Student: The target is a bacterial PilT protein domain protein, with this sequence: MDLVCFDTQIIIWGVKRQATPGQEDNIDKAKYLINTCEENGIDIMVPSVVVAEILCALEPGLHNAFSELMHRRFIVPPFDTQAALHFAEMWRNKKQIKDESGISRAEMKADFMITATAIARGAKCIYSEDVGLKKFAQDYIDVRPLPSIERQMSIEDAL

The starting minibinder is: GGSSLSREEINNLLTALIIFDILDSSPEERAERRREAANTPSGRELIAAIRRYLAELSQADYDALTPEQRQLIDEFREFLREQRQ

In silico complex, binder last:
């Protein structure tokens, strides 16, 4: 069974169905991708740090119900020791990218935790539109942009 | 209150409503989920949050939503009327 990883923005588009102005088309792309993975028996993992980031933007009364939804629909792996080892390796190796990216230290750590968790779980790829994440993660794991719906309808480009 | 909801509050309301709207959902399926949710602590928390947001949702906020989002709100308002017995 193949496993793919989604970052925070993919979940915001595909599950919360929310987008900043100019990104509304990504809602349908992410929804379609989730459905395509489910129809083809591809497991979707969402690292626990992604759930944490989303919960921070939600009123506490929604936390239990949203967390239950995420665990019903996706694999939600923790940041465990194996992920920590991958994190440390990537963090040490990517100093130049971290210094030049302009991304906050906290945001970079979240991106590294997402990537490290995906590697530790053996995900085939991470779906992400984050250029910063791709720059450091591409040496370790395939990072794919959100495909257009036309490309998702093609069997060679699905997943 | 009499003030409109913030963008973040609108997003929270819409997120809460989406939890009831899952694949293959008909209006009848959504209604059943709302009734079942009233029987669990997490579902009651969700319902209470939606009730608070709807109490402050202005007509202008409502009119700015998509037809699908307005339908979910209309359904939830009907559910709340039924709950009052």
């Amino acid at each position: 069974m193949d496993l793919v990883c989604f970052d925070t923005q993919i979940i915001i588009w595909g599950v919360k169905r929310q987008a900043t102005p100019g990104q509304e088309d990504n809602i349908d792309k992410a929804k379609y991708l989730i459905n395509t993975c489910e129809e083809n028996g591809i497991d979707i993992m969402v690292p626990s740090v992604v759930v944490a980031e989303i919960l921070c933007a939600l009123e506490p009364g929604l936390h239990n119900a949203f967390s239950e939804l995420m665990h019903r629909r996706f694999i939600v792996p923790p940041f465990d020791t194996q992920a920590a080892l991958h994190f440390a390796e990537m963090w040490r190796n990517k100093k130049q990218i971290k210094d030049e990216s302009g991304i906050s230290r906290a945001e970079m750590k979240a991106d590294f935790m997402i990537t490290a968790t995906a590697i530790a779980r053996g995900a085939k790829c991470i779906y992400s539109e984050d250029v910063g994440l791709k720059k450091f993660a591409q040496d370790y794991i395939d990072v794919r942009p959100l495909p257009s719906i036309e490309r998702q309808m093609s069997i060679e480009d699905a997943l | 209150g009499g003030s409109s909801l913030s963008r973040e509050e609108i997003n929270n309301l819409l997120t809460a409503l989406i939890i009831f709207d899952i694949l293959d959902s008909s209006p009848e399926e959504r209604a059943e989920r709302r009734r079942e949710a009233a029987n669990t602590p997490s579902g009651r928390e969700l319902i209470a949050a939606i009730r608070r947001y709807l109490a402050e949702l202005s007509q202008a906020d409502y009119d700015a939503l998509t037809p699908e989002q307005r339908q979910l709100i209309d359904e939830f308002r009907e559910f709340l009327r039924e709950q009052r017995q």

Tutor: Every structure and effect here comes from prediction, and no binding has been measured.

Student: The first step is S42→A, in the binder's third helix. What does the serine do, and what happens without it?

Tutor: It hydrogen-bonds to the target's E68. With alanine, predicted binding is weaker. A42 has no hydroxyl and keeps no steady contact, and the binder's E45 also loses its bond to target N64. The serine may steady this whole polar patch, and we keep it.

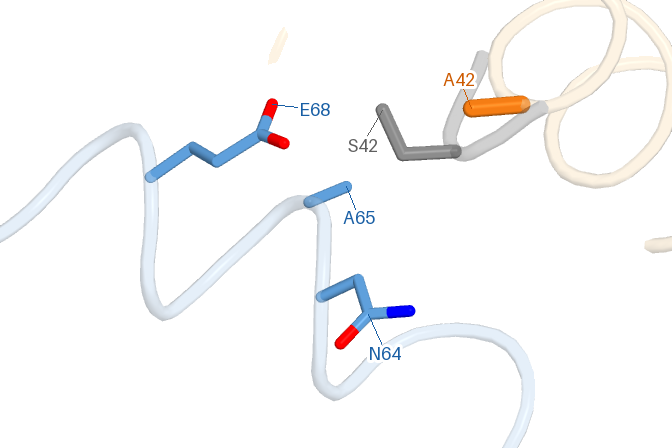
S42→A near target N64, A65 and E68, with the old side chain gray, the new one orange and target residues blue, as in all close-ups. Throughout, dashed lines are the polar contacts of just the one model drawn; the text goes by what most predictions agree on, which may be fewer bonds.

Student: What about Y53→E, farther along that helix?

Tutor: Y53 lies against the target's E59 and hydrogen-bonds to it. The predicted effect is strongly negative, and the binder has no reliable placement. Putting one negative charge beside another probably causes repulsion.

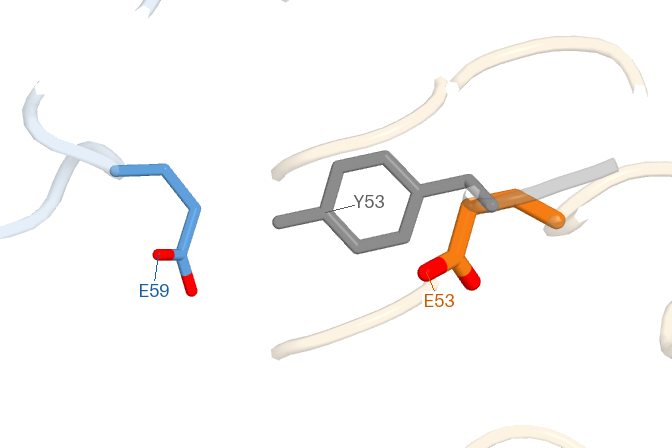
Y53→E beside target E59.

Student: And N12→F, in the first helix?

Tutor: N12 hydrogen-bonds to the backbone of target A57 and E59 and rests on L58. The edit is predicted to impair binding severely, leaving the complex uncertain. Phenylalanine cannot make those bonds, and its ring may crowd the target's loop.

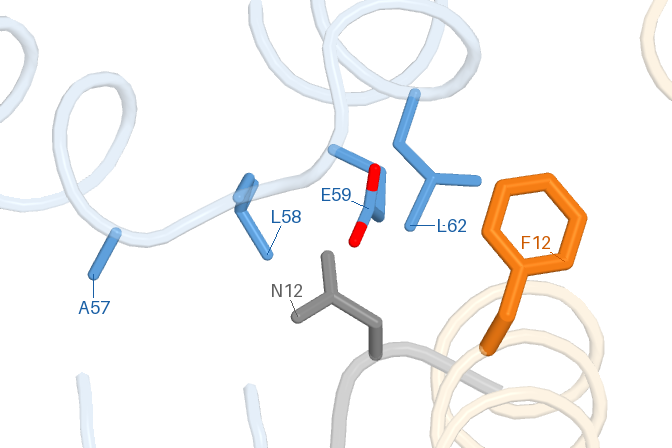
N12→F with target A57, L58, E59 and L62.

Student: How do L46→Q and R52→E fare together?

Tutor: In the third helix, L46 packs against target A65, and R52 forms a salt bridge with target E59. The pair is computed to be highly unfavorable, with no dependable binding arrangement. One edit makes a nonpolar contact polar and the other turns attraction into likely repulsion, so either could be responsible.

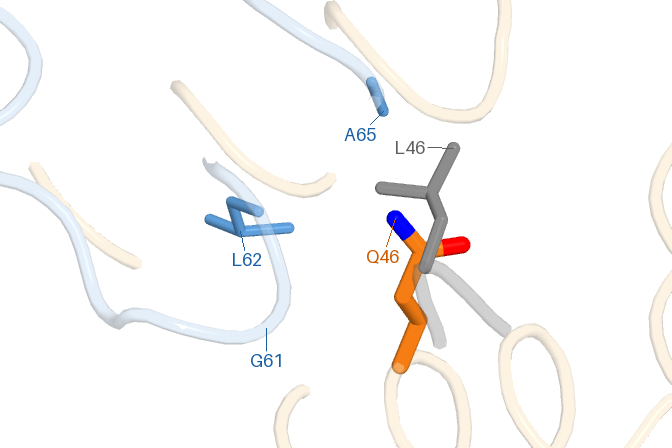
L46→Q near target G61, L62 and A65.

Student: Next come R7→G and N11→P, both in the first helix.

Tutor: R7 only grazes the target's A19, while N11 lies against target Q18 and makes a backbone hydrogen bond with it. Predicted binding is much weaker, and the binder's position becomes unclear. Glycine loosens helices and proline interrupts their backbone bonding, so the helix itself may suffer.

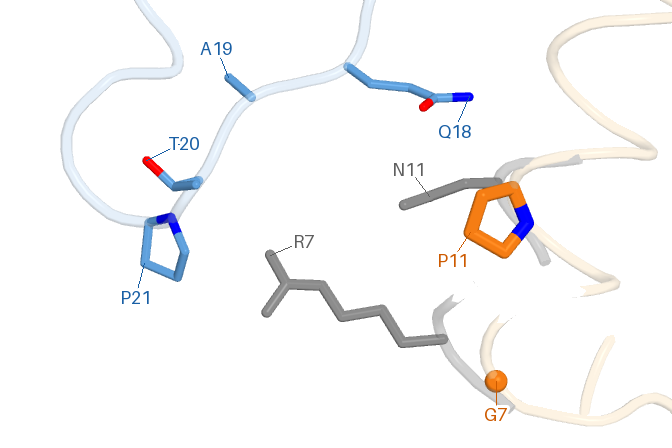
R7→G and N11→P with target Q18, A19, T20 and P21.

Student: What happens with E8→P and L46→Y?

Tutor: E8, in the first helix, brushes target A57, and L46 sits on target A65. These edits are predicted to diminish binding sharply, and no trustworthy complex emerges. Proline could distort the helix, or tyrosine could be too bulky for leucine's place.

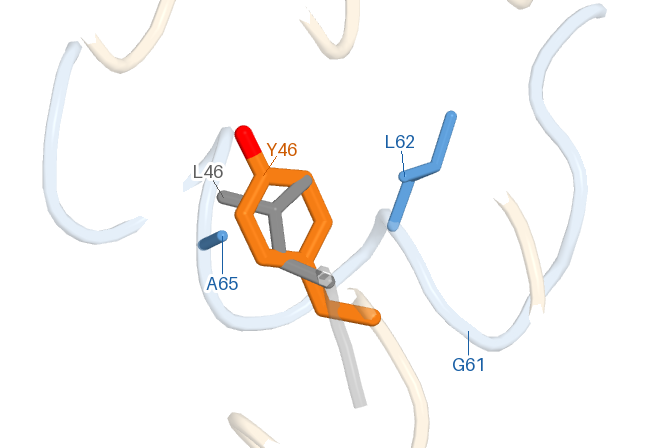
L46→Y near target G61, L62 and A65.

Student: How about a small polar residue, N12→S?

Tutor: This again replaces the amide that bonds to the target backbone at A57 and E59. The predicted effect is very negative, with no convincing fit. Serine can hydrogen-bond, but it is probably too short to bridge the same atoms. Polarity alone seems insufficient.

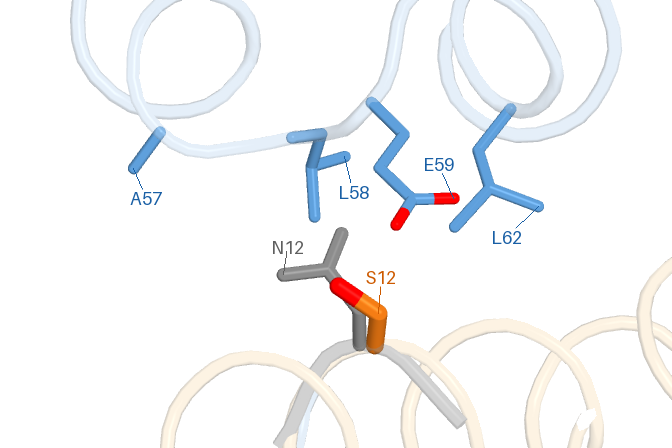
N12→S with target A57, L58, E59 and L62.

Student: L14→V and L46→I both stay hydrophobic. What do they do?

Tutor: L14, in the first helix, makes glancing contact with target Q18, and L46 leans on target A65. The combination is computed to be unfavorable. V14 skims target K16 and Q18, and I46 shifts onto target L62. The binder's I18 and Q69 gain contacts with target K16 and R17, but its I19 leaves target F66, and the bonds to target N64 and E68 disappear. Branching close to the backbone may change how the helices sit. The starting sequence remains the working design.

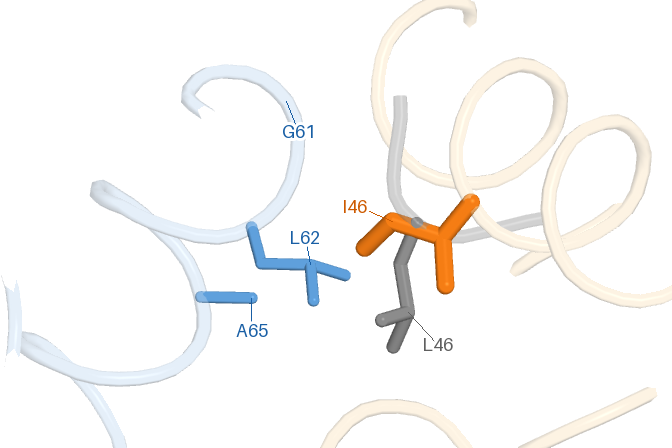
L46→I near target G61, L62 and A65.

Student: What does the charge reversal R7→E do?

Tutor: R7 has just that faint contact with target A19. The edit is predicted to improve binding, and it enters the working design. E7 has no lasting target contact, but in the loop after the first helix, the binder's D21 gains a backbone hydrogen bond to target R17, and D24 a salt bridge to it. A more negative binder may suit that basic region, though the contacts do not explain the link.

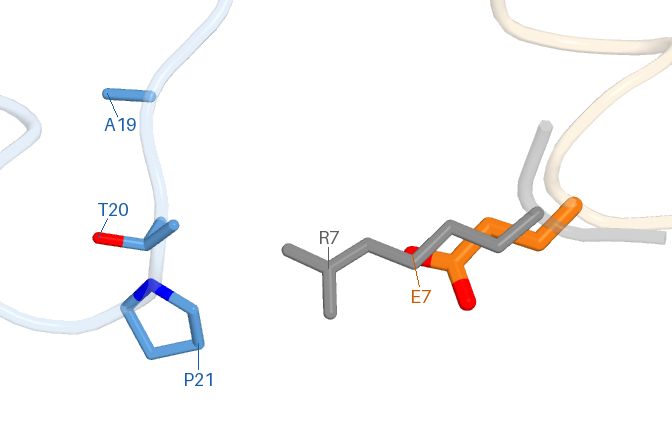
R7→E near target A19, T20 and P21.

Student: On that design, what about T15→I with E45→Y?

Tutor: T15, in the first helix, nestles against target K16, L58 and F66 and hydrogen-bonds to Q18. E45, in the third, bonds to target N64. Predicted binding is far weaker, with the docking unresolved. Isoleucine lacks threonine's hydroxyl, and tyrosine replaces a carboxylate with a large ring. Either could upset a polar contact.

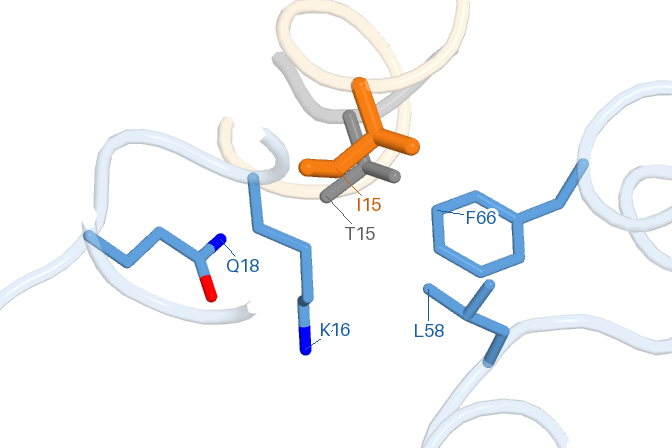
T15→I among target K16, Q18, L58 and F66.

Student: And E45→L with A49→E?

Tutor: E45 supplies the bond to target N64, and A49, a turn later, lightly touches target E59 and L62. The pair is predicted to impair binding greatly, and the binder finds no clear position. Leucine cannot keep the bond, while E49 would bring bulk and negative charge near E59.

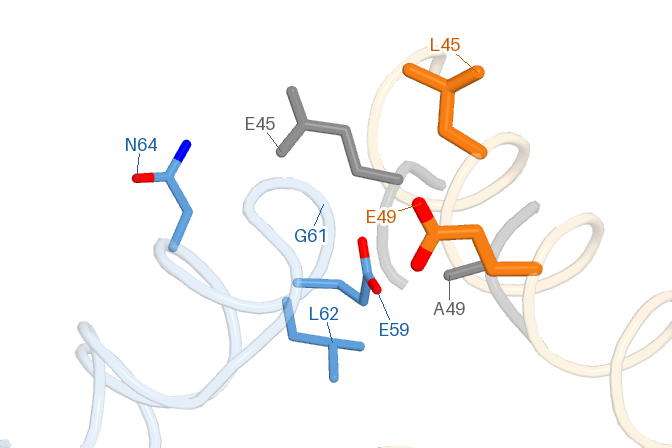
E45→L and A49→E with target E59, G61, L62 and N64.

Student: What follows from I19→D and D21→E?

Tutor: I19, late in the first helix, covers target A65 and F66. D21 holds target R17 through a salt bridge and a backbone hydrogen bond. The computed result is very unfavorable, with no credible complex. Burying aspartate on a hydrophobic patch is the likelier problem, although the longer E21 may also fit poorly.

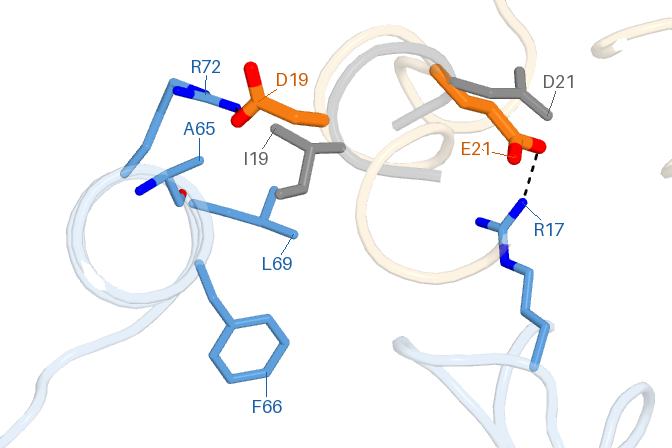
I19→D and D21→E with target R17, A65, F66, L69 and R72.

Student: With the target's E59 nearby, how does N12→K do?

Tutor: In the working design, N12 bonds to E59's backbone and packs against target L58 and L62. Lysine is predicted to diminish binding greatly, leaving the placement in doubt. The site seems to need a compact amide for the backbone more than a charge for the side chain.

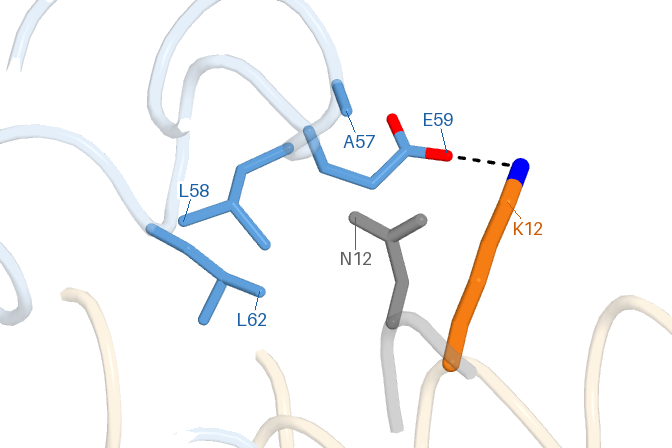
N12→K with target A57, L58, E59 and L62.

Student: What about trimming two side chains, L23→G and Y53→L?

Tutor: L23, in the binder's loop, rests on target I34 and R73, and Y53 packs against and bonds to target E59. The predicted effect is positive, and both edits are carried forward. G23 and L53 merely brush target R17 and E59, respectively. The binder's I22 leaves target R73, while L46 gains target L62 and A49 gains G61. Less bulk or a more flexible loop may let the third helix settle. Evidently the tyrosine's bond is dispensable here, which supports charge as the trouble with Y53→E.

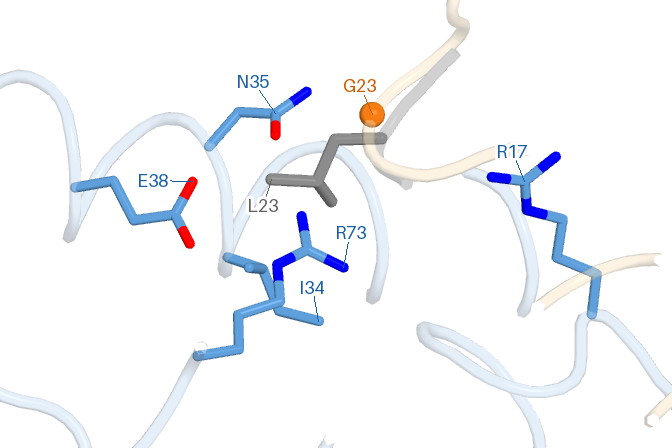
L23→G with target R17, I34, N35, E38 and R73.

Student: How do E45→Y and L46→I work as a pair?

Tutor: E45 bonds to target N64, and L46 now covers target L62 and A65. Predicted binding is much weaker. Y45 bonds to target E59 and lies on G61 instead, while I46 hardly reaches leucine's partners. The binder's N11 rearranges to bond with target K16 and Q18, and D24 gains target N35, but N12 loses its bond to target A57. The new contacts seem to come at the cost of a shifted fit.

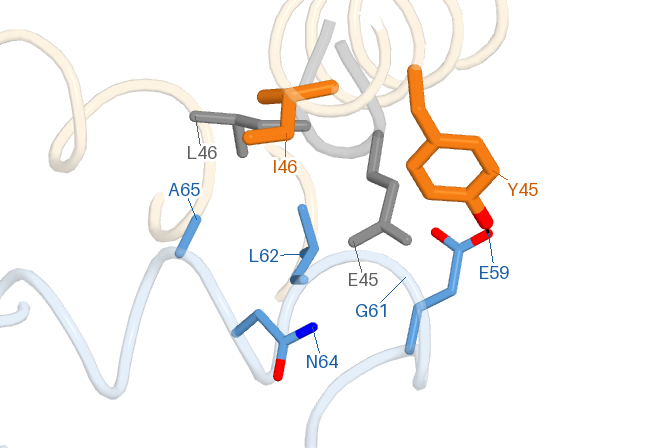
E45→Y and L46→I with target E59, G61, L62, N64 and A65.

Student: What about I18→N and I19→M, in the first helix?

Tutor: I18 lies against target R17, and I19 against target A65 and F66. Together the edits are predicted to boost binding, and they join the working design. N18 keeps R17 and adds a hydrogen bond to the backbone of target K16. M19 spreads across target L62, A65, F66 and L69. The binder's D21 also packs against R17, though A49 loses target G61. An amide plausibly suits the exposed backbone, and flexible methionine the broad hydrophobic patch, but their shares cannot be separated.

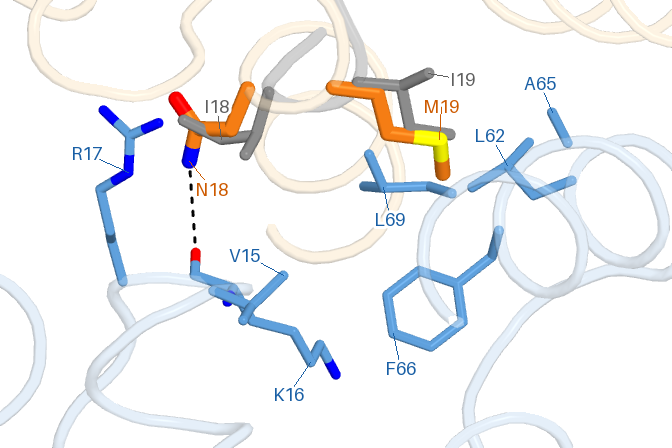
I18→N and I19→M with target V15, K16, R17, L62, A65, F66 and L69.

Student: And N11→R with N12→Q?

Tutor: N11 contacts target Q18, while N12 bonds to the target backbone at A57 and E59 and touches L58 and L62. The predicted effect is negative, so the asparagines stay. R11 retains the Q18 contacts, and Q12 keeps both bonds but packs on E59 in place of L62. Such similar contacts do little to explain the loss, though glutamine's extra length may strain the fit.

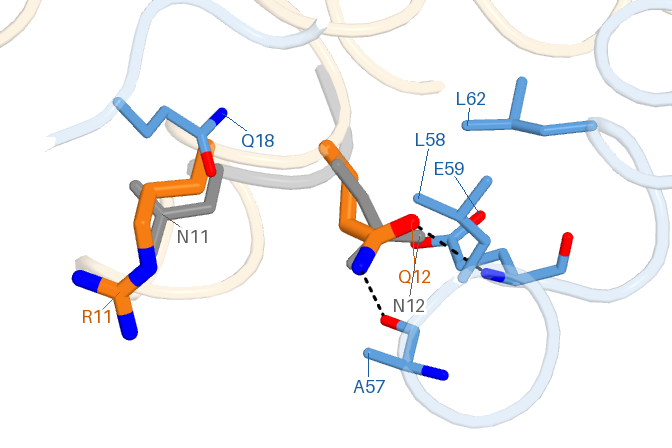
N11→R and N12→Q with target Q18, A57, L58, E59 and L62.

Student: What do N12→K and S42→Q do together?

Tutor: N12 has those same contacts, and S42 rests on target N64 and bonds to E68. The pair is computed to be strongly unfavorable, with no secure placement. N12→K alone has a similar effect in an earlier design, so this says little about Q42.

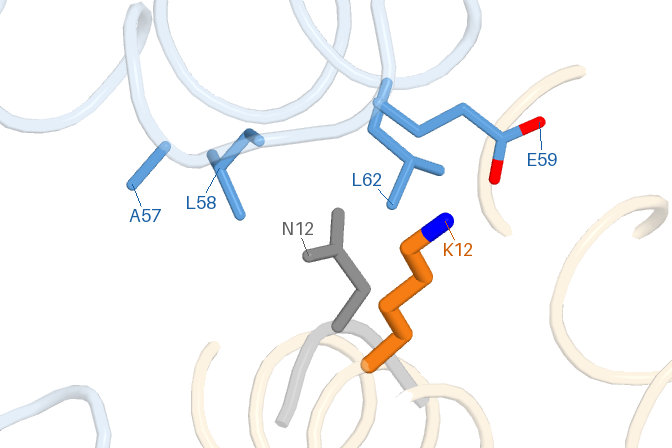
N12→K with target A57, L58, E59 and L62.

Student: Which design comes out best overall?

Tutor: The one carrying R7→E, I18→N, I19→M, L23→G and Y53→L. Its predicted binding is far stronger than the start's, and its interface is modelled with confidence: GGSSLSEEEINNLLTALNMFDIGDSSPEERAERRREAANTPSGRELIAAIRRLLAELSQADYDALTPEQRQLIDEFREFLREQRQ

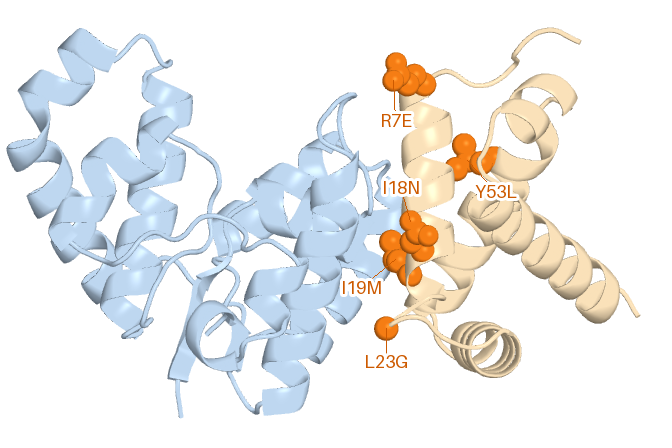
The whole final complex, with the target pale blue, the binder pale orange and side chains that differ from the start as orange spheres.

Student: So what does this target want from a binder?

Tutor: In the first helix, the predictions favor asparagine at 12 for the target backbone at A57 and E59, and a flexible hydrophobic residue at 19 over target L62, A65, F66 and L69. The binder's N11, T15 and N18 meet the target's K16 to Q18 stretch, and its D21 and D24 pair with target R17 and K31. In the third helix, they favor S42 for target E68, E45 for N64, L46 for A65 and R52 for E59, while 53 can be leucine.

They disfavor replacing N12, removing the hydroxyl at 42 and placing an acid at 53. On the less certain evidence of paired edits, they also disfavor proline in the first helix, charge at 19, other acids facing target E59, and changes to E45 or L46.